The starting design is a 63-residue minibinder set against a gp53-like domain-containing protein from Escherichia.

Target sequence: DASGGVTIGNGLTVNGSLGLGTANALGGNSIVLGDNDTGFKQNGDGLLDVYANSQHVFRFQNGTLQSNKPVNVAGQVTPSDYGNFDSRYQAKNTASKAANGWHKDVSTGLITQWGYISNAGAGLTFPIAFPSACVNITITNAHGRFDYSIAVNSLSNTGATFNSEGNGNMYWTAIGY

Starting binder sequence: DDVDLDPKSREKAAIALRLLLDTLAPKDVPYRLRVRKANGLISVFAYYEEGGRKRIITSTVPL

A model of the two together, with the target as the first chain:
């Protein structure tokens, strides 16, 4: 019974367990703090477990840290490897937001393009090429003479050509991948 | 002029029409449709009036 404190000048070995402020209920190879079932226990070679109210809530071990409870993080989490997150979340979309522009859903590869041309007879080159296929083009006549027709003559990954009565002003939208 | 379409061409015309009706054509106006098959393409033309003006919208898909 030491009333003033204890100084150990050369080290301490405890063959068993240690309780601080209370008796230890976690068993051998353990330390409890304040409560007899809250603390740390070595539960095997290379395993250091954290207990809270007799529950094993966290494990320090070679190769991984294991939480058996939800982890609340007040700040940012910055892993050096996002591989498992990338498989769960879509890649960011990209776009050219212009009068003749495009939008790409990067996760699926779907591309939407749009624009205006003042001479359908000269044909259309898309702002970017579709890598695999243009699956649809839609046009709306923008000419003041609405009786002028415009028909699509050819459609490719890079553009389209038209048969037009007159010059054929038009708006266009194309979809593909 | 419309031609008698084989089953694959009819499927493509239905796709082009659905795209036009669902996304581009006005929902509450009458329109007239024409289908054209040429050069490996299926086109659907939708003709309608808006504000006293005739309009044409075309939806085209490859075969």
């Amino acid at each position: 019974d030491a009333s003033g404190g204890v100084t150990i000048g050369n080290g301490l070995t405890v063959n068993g367990s240690l309780g601080l402020g209370t008796a230890n209920a976690l068993g051998g190879n353990s330390i409890v703090l304040g409560d007899n079932d809250t603390g740390f226990k070595q539960n095997g070679d290379g395993l250091l477990d954290v207990y809270a109210n007799s529950q094993h809530v966290f494990r320090f071990q070679n190769g991984t840290l294991q939480s058996n409870k939800p982890v609340n993080v007040a700040g940012q989490v910055t892993p050096s490897d996002y591989g498992n997150f990338d498989s769960r979340y879509q890649a960011k979309n990209t776009a050219s937001k212009a009068a003749n522009g495009w939008h790409k859903d990067v996760s699926t590869g779907l591309i939407t393009q749009w624009g205006y041309i003042s001479n359908a007879g000269a044909g259309l080159t898309f702002p970017i090429a579709f890598p695999s296929a243009c699956v649809n083009i839609t046009i709306t006549n923008a000419h003041g003479r609405f009786d002028y027709s415009i028909a699509v003559n050819s459609l490719s990954n890079t553009g389209a050509t038209f048969n037009s009565e007159g010059n054929g002003n038009m708006y266009w939208t194309a979809i593909g991948y | 002029d419309d031609v008698d379409l084989d089953p694959k061409s009819r499927e493509k015309a239905a796709i082009a029409l659905r795209l036009l009706l669902d996304t581009l054509a006005p929902k509450d106006v009458p329109y007239r449709l024409r289908v054209r098959k040429a050069n490996g393409l299926i086109s659907v033309f939708a003709y309608y009036e808006e504000g006293g003006r005739k309009r044409i919208i075309t939806s085209t898909v490859p075969l």

The binder's third strand runs alongside a target strand, with backbone hydrogen bonds from binder T58 and T60 to target I139 and I137. On the binder's second strand, L41 and F45 cover target residues between A151 and L155, while L19 and L24 of its first helix rest on target N136 and T138. All structures here are predictions, and each outcome is computed from the modelled interface rather than measured.

## Step 1: T58M

Binder T58, on the third strand, meets target I139 through both its backbone and its side chain. Replacing it with methionine is predicted to diminish binding. The variant cannot be placed reliably on the target, so its contacts are unknown, though a long side chain may lack room between the paired strands.

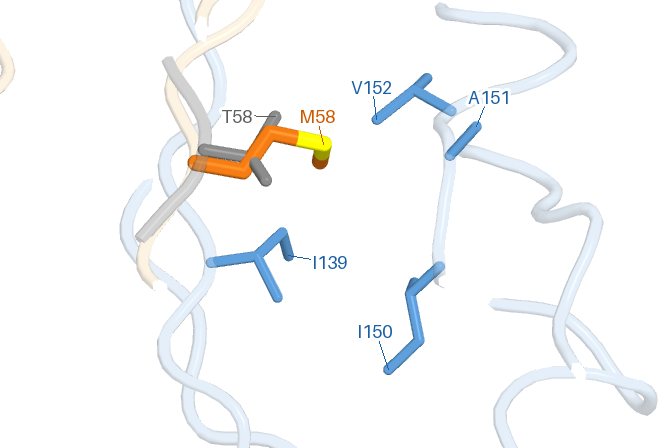
T58M near target I139, I150, A151 and V152, with the old side chain in gray, the new one in orange and target residues in blue. Dashes in these pictures mark polar contacts in a single prediction; a bond that most other predictions lack is treated as absent in the text.

## Step 2: L41F+K54D

Binder L41 lies against target V152, S154 and L155, and K54, on the third strand, grazes target F146. Predicted affinity is lower for the pair. No dependable binding geometry emerges, and either the larger ring or the reversed charge could be responsible.

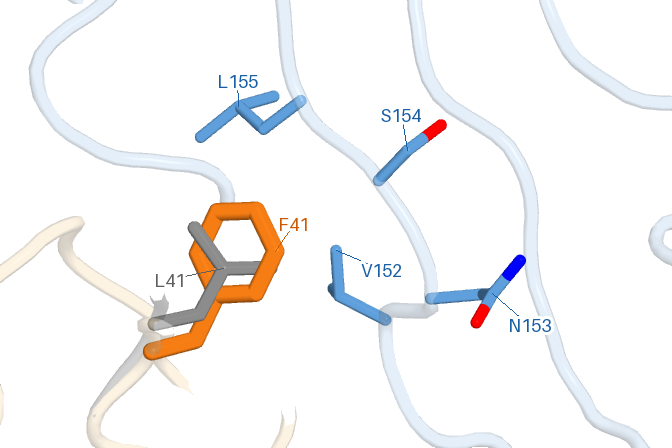
L41F beside target V152, N153, S154 and L155.

## Step 3: R53I

Binder R53, early in the third strand, leans on the ring of target F146. With isoleucine there, the design ranks about the same, and the start remains the running best. The arginine seems dispensable, although the variant's placement is too uncertain to show what isoleucine does.

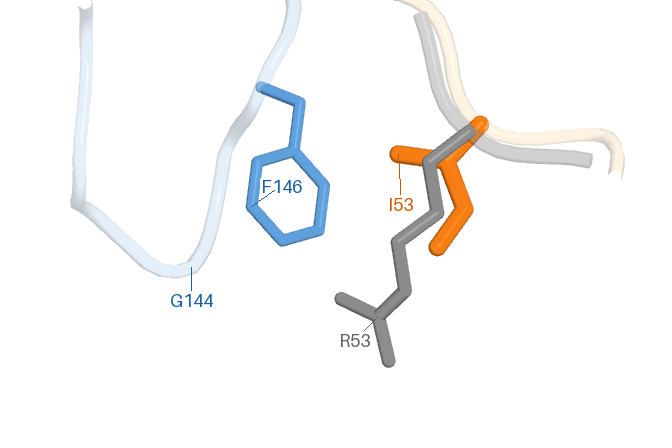
R53I with target G144 and F146.

## Step 4: L19V

Binder L19 reaches from the helix to target N136. Shortening it to valine leaves predicted affinity essentially unchanged, and the edit is not kept. V19 only brushes target N136 and T138, while binder T60 picks up contact with target I137. Close packing from this helix position may contribute little.

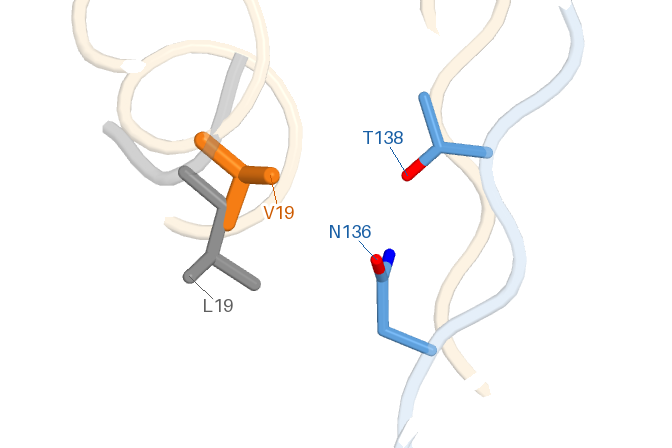
L19V near target N136 and T138.

## Step 5: P62A

Binder P62 sits against target V135 at the far end of the third strand. The alanine variant ranks worse. There is no trustworthy model of its interface, but proline's ring may supply both a nonpolar contact and a backbone restraint that alanine lacks.

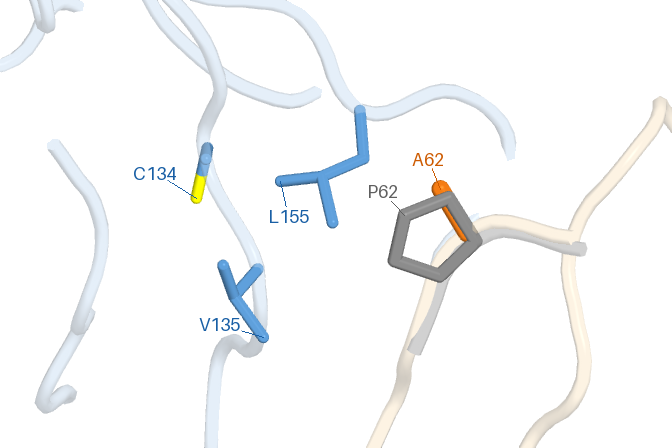
P62A with target C134, V135 and L155.

## Step 6: T58S

This edit removes a methyl group from binder T58, whose side chain presses against target I139. It is predicted to boost binding, and T58S enters the running best.

S58 keeps the backbone hydrogen bond to target I139 but gives up the side-chain contact. Binder I57 now meets target T140, and binder R53 leaves target F146. A smaller, unbranched residue may let the two strands settle together more comfortably.

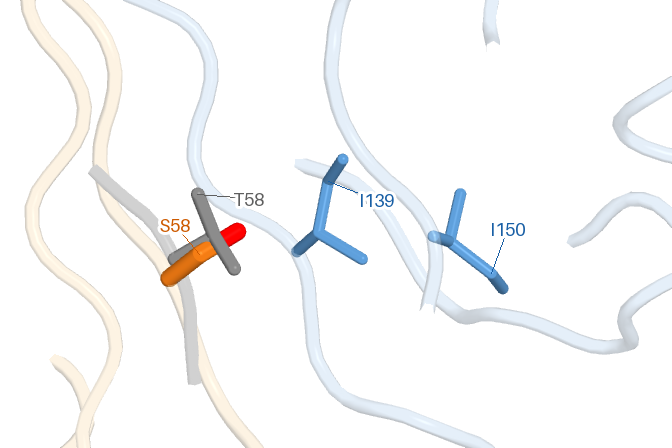
T58S beside target I139 and I150.

## Step 7: I57T

Binder I57 holds a nonpolar side chain against target T140. Changing it to threonine brings a large predicted gain, and I57T is carried forward with T58S.

T57 forms a hydrogen bond with target T140. Further bonds appear from the binder's I56 backbone to target N141 and from binder S59 to target T138, while binder L24 and V61 lose their packing against target T138 and N136. Threonine retains the branched shape that suits a strand, and its hydroxyl probably matches this polar row of the target better than isoleucine's hydrocarbon does.

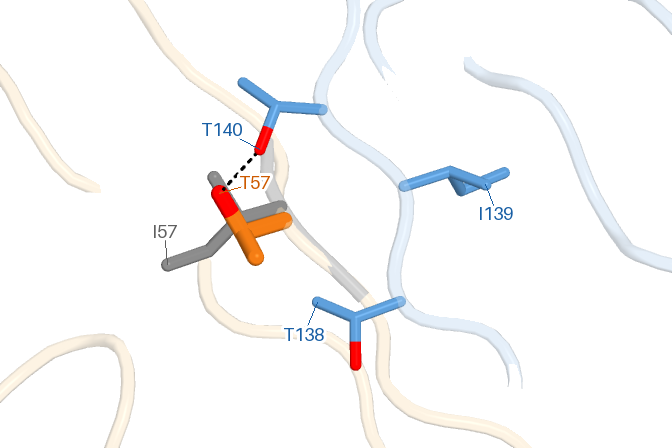
I57T alongside target T138, I139 and T140.

## Step 8: K54E

In the running best, binder K54 shares a backbone hydrogen bond with target R145 and lies along R145 and F146. Glutamate here gives a predicted loss. E54 has neither interaction and only skims target N141. An acid might look like a good partner for the target's arginine, but lysine's long hydrocarbon stem may matter more for holding this loop.

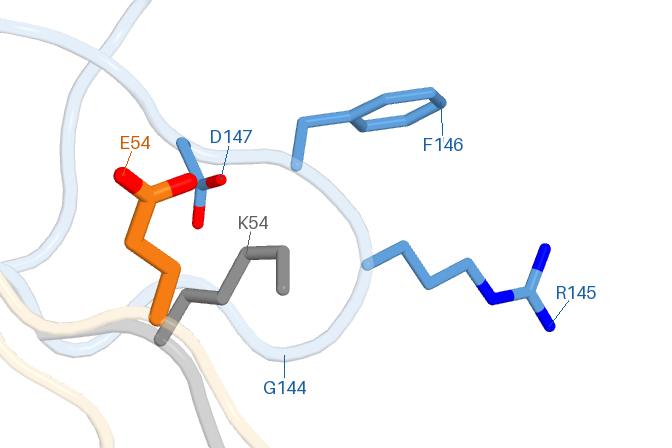
K54E by target loop residues G144, R145, F146 and D147.

## Step 9: Y48I

Binder Y48, on the second strand, makes only glancing contact with target T140 and F146. With isoleucine, predicted affinity is much lower. I48 has no consistent target contact, while binder T23 and V61 gain contacts with target T138 and N136, respectively. These shifts do not explain so large a loss. The tyrosine may support the binder's own fold or position its third strand.

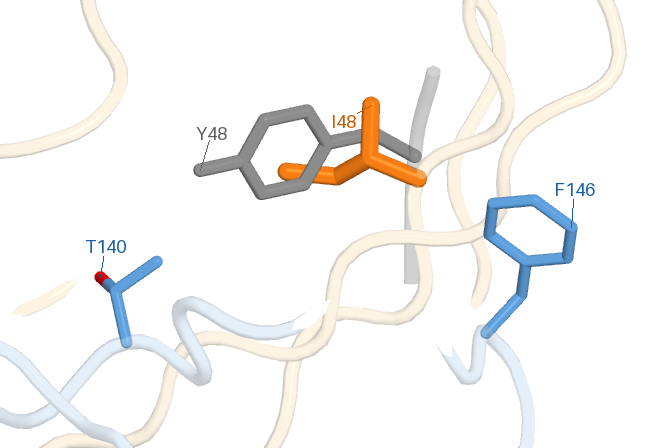
Y48I near target T140 and F146.

## Step 10: K54Y+T60V

Binder K54 engages target R145 and F146, while binder T60 bonds through its backbone to target N136 and I137 and touches V152. The double edit ranks about level with the running best and is set aside.

Y54 retains contact with target F146 but not R145. V60 preserves the threonine's contacts and adds packing against target I137. Hydrogen bonds from binder R36 to the target V152 backbone and from binder S59 to target T138 disappear. The edits may offset each other, or both may be neutral.

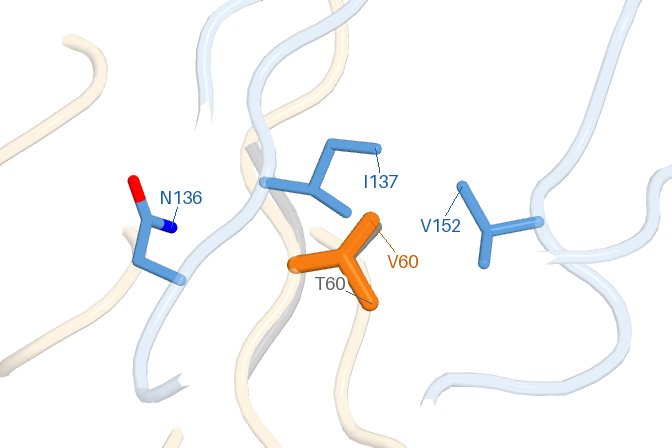
T60V among target N136, I137 and V152.

## Step 11: R53E

Binder R53 now donates a hydrogen bond to the backbone of target A142. Reversing its charge makes no appreciable difference to predicted binding, so the arginine stays. E53 loses that bond and has only a faint contact with target G144. As in step 3, little seems to depend on this side chain.

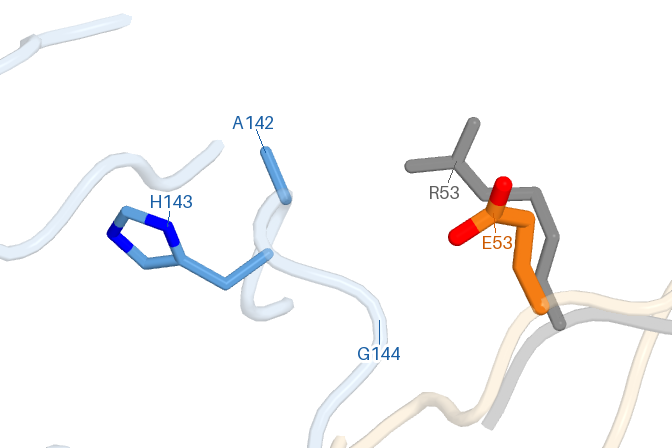
R53E near target A142, H143 and G144.

## Step 12: K54V+T57Q

Binder K54 holds the target loop at R145 and F146, and binder T57 bonds to target T140. Together these edits are predicted to diminish binding sharply.

V54 keeps just a trace of contact with target F146. Q57 still bonds to target T140 and also rests against it, but the bond from the binder's I56 backbone to target N141 is lost. Binder V61 regains contact with target N136. The looser hold on the loop, the longer glutamine or both could account for the loss.

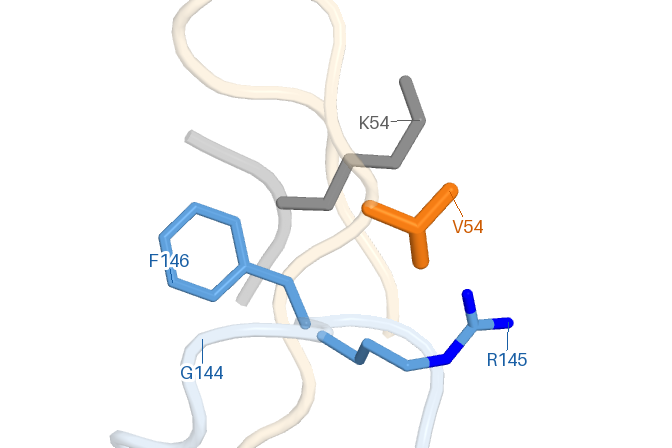
K54V beside target G144, R145 and F146.

## Step 13: S59Y

Binder S59 forms hydrogen bonds with target N136 and T138. Tyrosine in its place ranks worse. Y59 lies against target N136 without either bond, and N136 also loses its contact with binder L19 and its bond to the binder's T60 backbone. Binder P62 shifts from target V135 to L155. The bulky ring probably displaces this end of the strand.

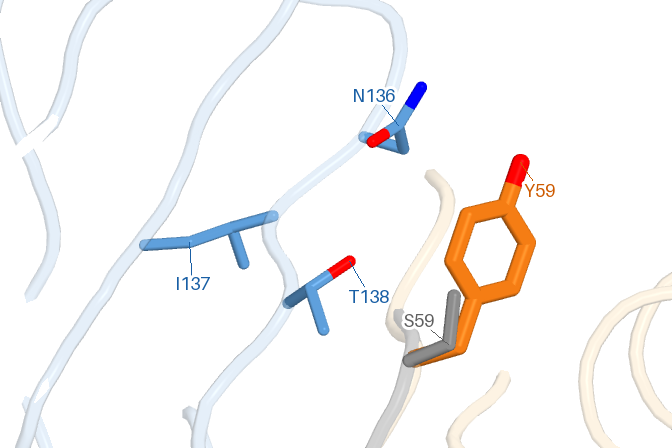
S59Y alongside target N136, I137 and T138.

## Step 14: S58T+V61I

Binder S58 pairs with the backbone of target I139, and binder V61 lightly touches target V135 and N136. Enlarging both gives a predicted loss.

T58 and I61 add packing against target I139 and N136, respectively, yet binder R36 and S59 lose their hydrogen bonds to target V152 and T138. Step 6 makes the restored threonine a likely contributor, although V61I is not tested alone.

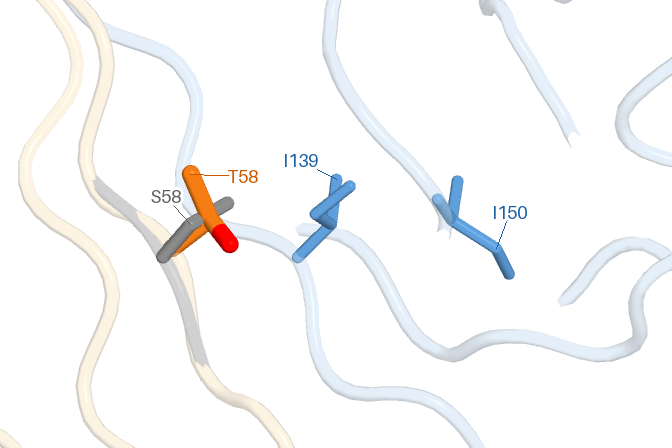
S58T next to target I139 and I150.

## Step 15: R55W+T60V

Binder R55, on the third strand, bonds to the backbone of target N141. Binder T60 pairs with the target strand and touches target V152. Predicted affinity is higher with the two edits, and both join the running best.

W55 trades the arginine's bond for packing against target T140. V60 keeps its backbone bonds and contacts both target I137 and V152, a nonpolar setting that should suit valine. One bond from the binder's I56 backbone to target N141 is lost, as is that from binder S59 to target T138. T60V brings no net gain in step 10, which hints at a role for tryptophan, but neither edit is isolated.

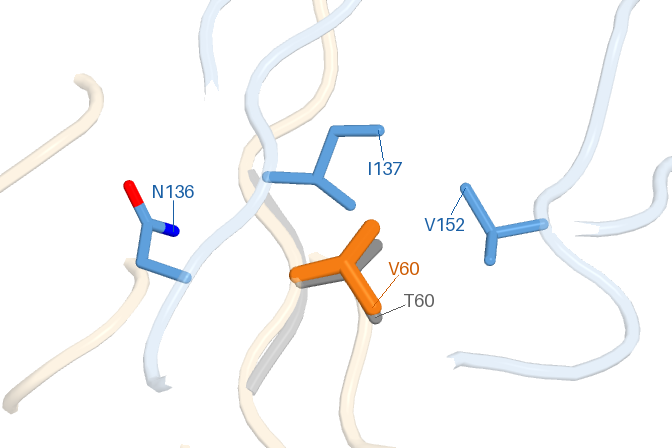
T60V with target N136, I137 and V152.

## Step 16: R53N+S58V

Binder R53 bonds to the target A142 backbone and rests on G144, while binder S58 pairs with target I139. This variant ranks far worse. N53 has only marginal contact with target F146, and V58 keeps the backbone bond while pressing its side chain against target I139. Since other edits at binder position 53 are tolerated, crowding by the branched valine is the likelier cause.

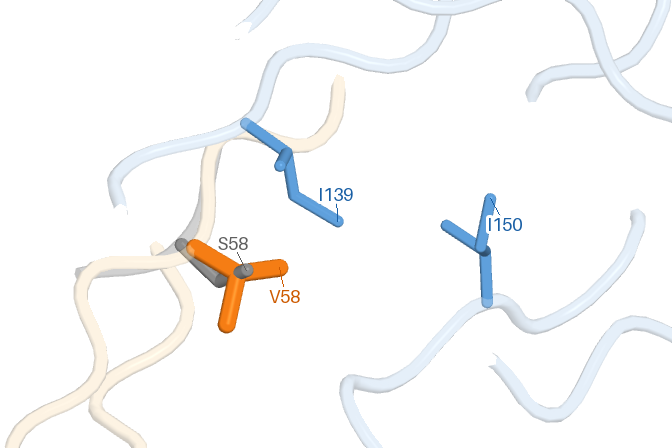
S58V beside target I139 and I150.

## Step 17: S58A

Alanine removes the hydroxyl from binder S58, which meets target I139 through its backbone. Predicted affinity holds steady, and serine is retained. A58 makes the same backbone bond, suggesting that small size matters here more than the hydroxyl does.

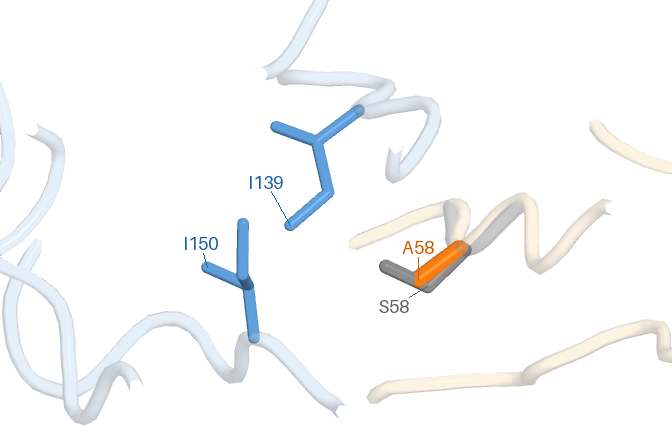
S58A near target I139 and I150.

## The overall best

The best design comes from step 15 and carries R55W+T57 and neighbouring changes on the third strand, in full R55W+I57T+T58S+T60V. It ranks far better than the start, and its interface is predicted with confidence.

Final binder sequence: DDVDLDPKSREKAAIALRLLLDTLAPKDVPYRLRVRKANGLISVFAYYEEGGRKWITSSVVPL

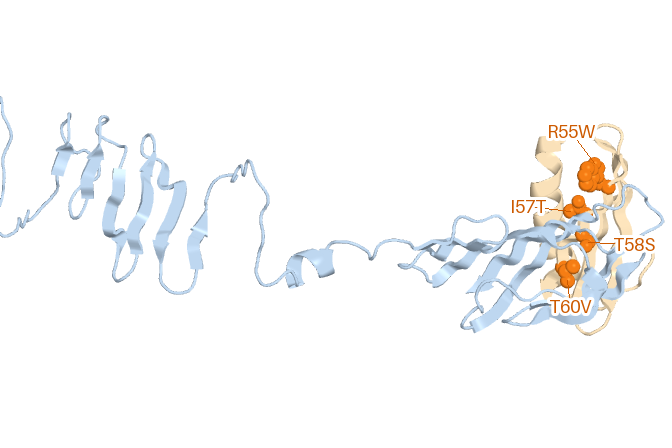
The whole final complex, with the target in pale blue, the binder in pale orange and the side chains that differ from the start as orange spheres.

## What this target wants

The predictions favor a binder strand whose backbone at positions 56, 58 and 60 pairs with target N141, I139 and I137. Binder position 58 does best small, as serine or alanine, and every edit set introducing methionine, threonine or valine there ranks worse. Short hydroxyl-bearing side chains, binder T57 and S59, suit the polar row of target N136, T138 and T140. Binder W55 and V60 are favored as a pair, covering target T140 and the nonpolar patch at I137 and V152.

Around this core, the predictions favor keeping binder K54 against target R145 and F146, binder P62 against target V135, and binder Y48 despite its slight contact. Binder L41 is the safer choice beside target V152 and S154, though the evidence comes from a double edit, while binder positions 19 and 53 appear more tolerant. The binder changes to avoid are added bulk at 58 or 59, an acid at 54, a return to isoleucine at 57, and removal of the rings at 48 and 62.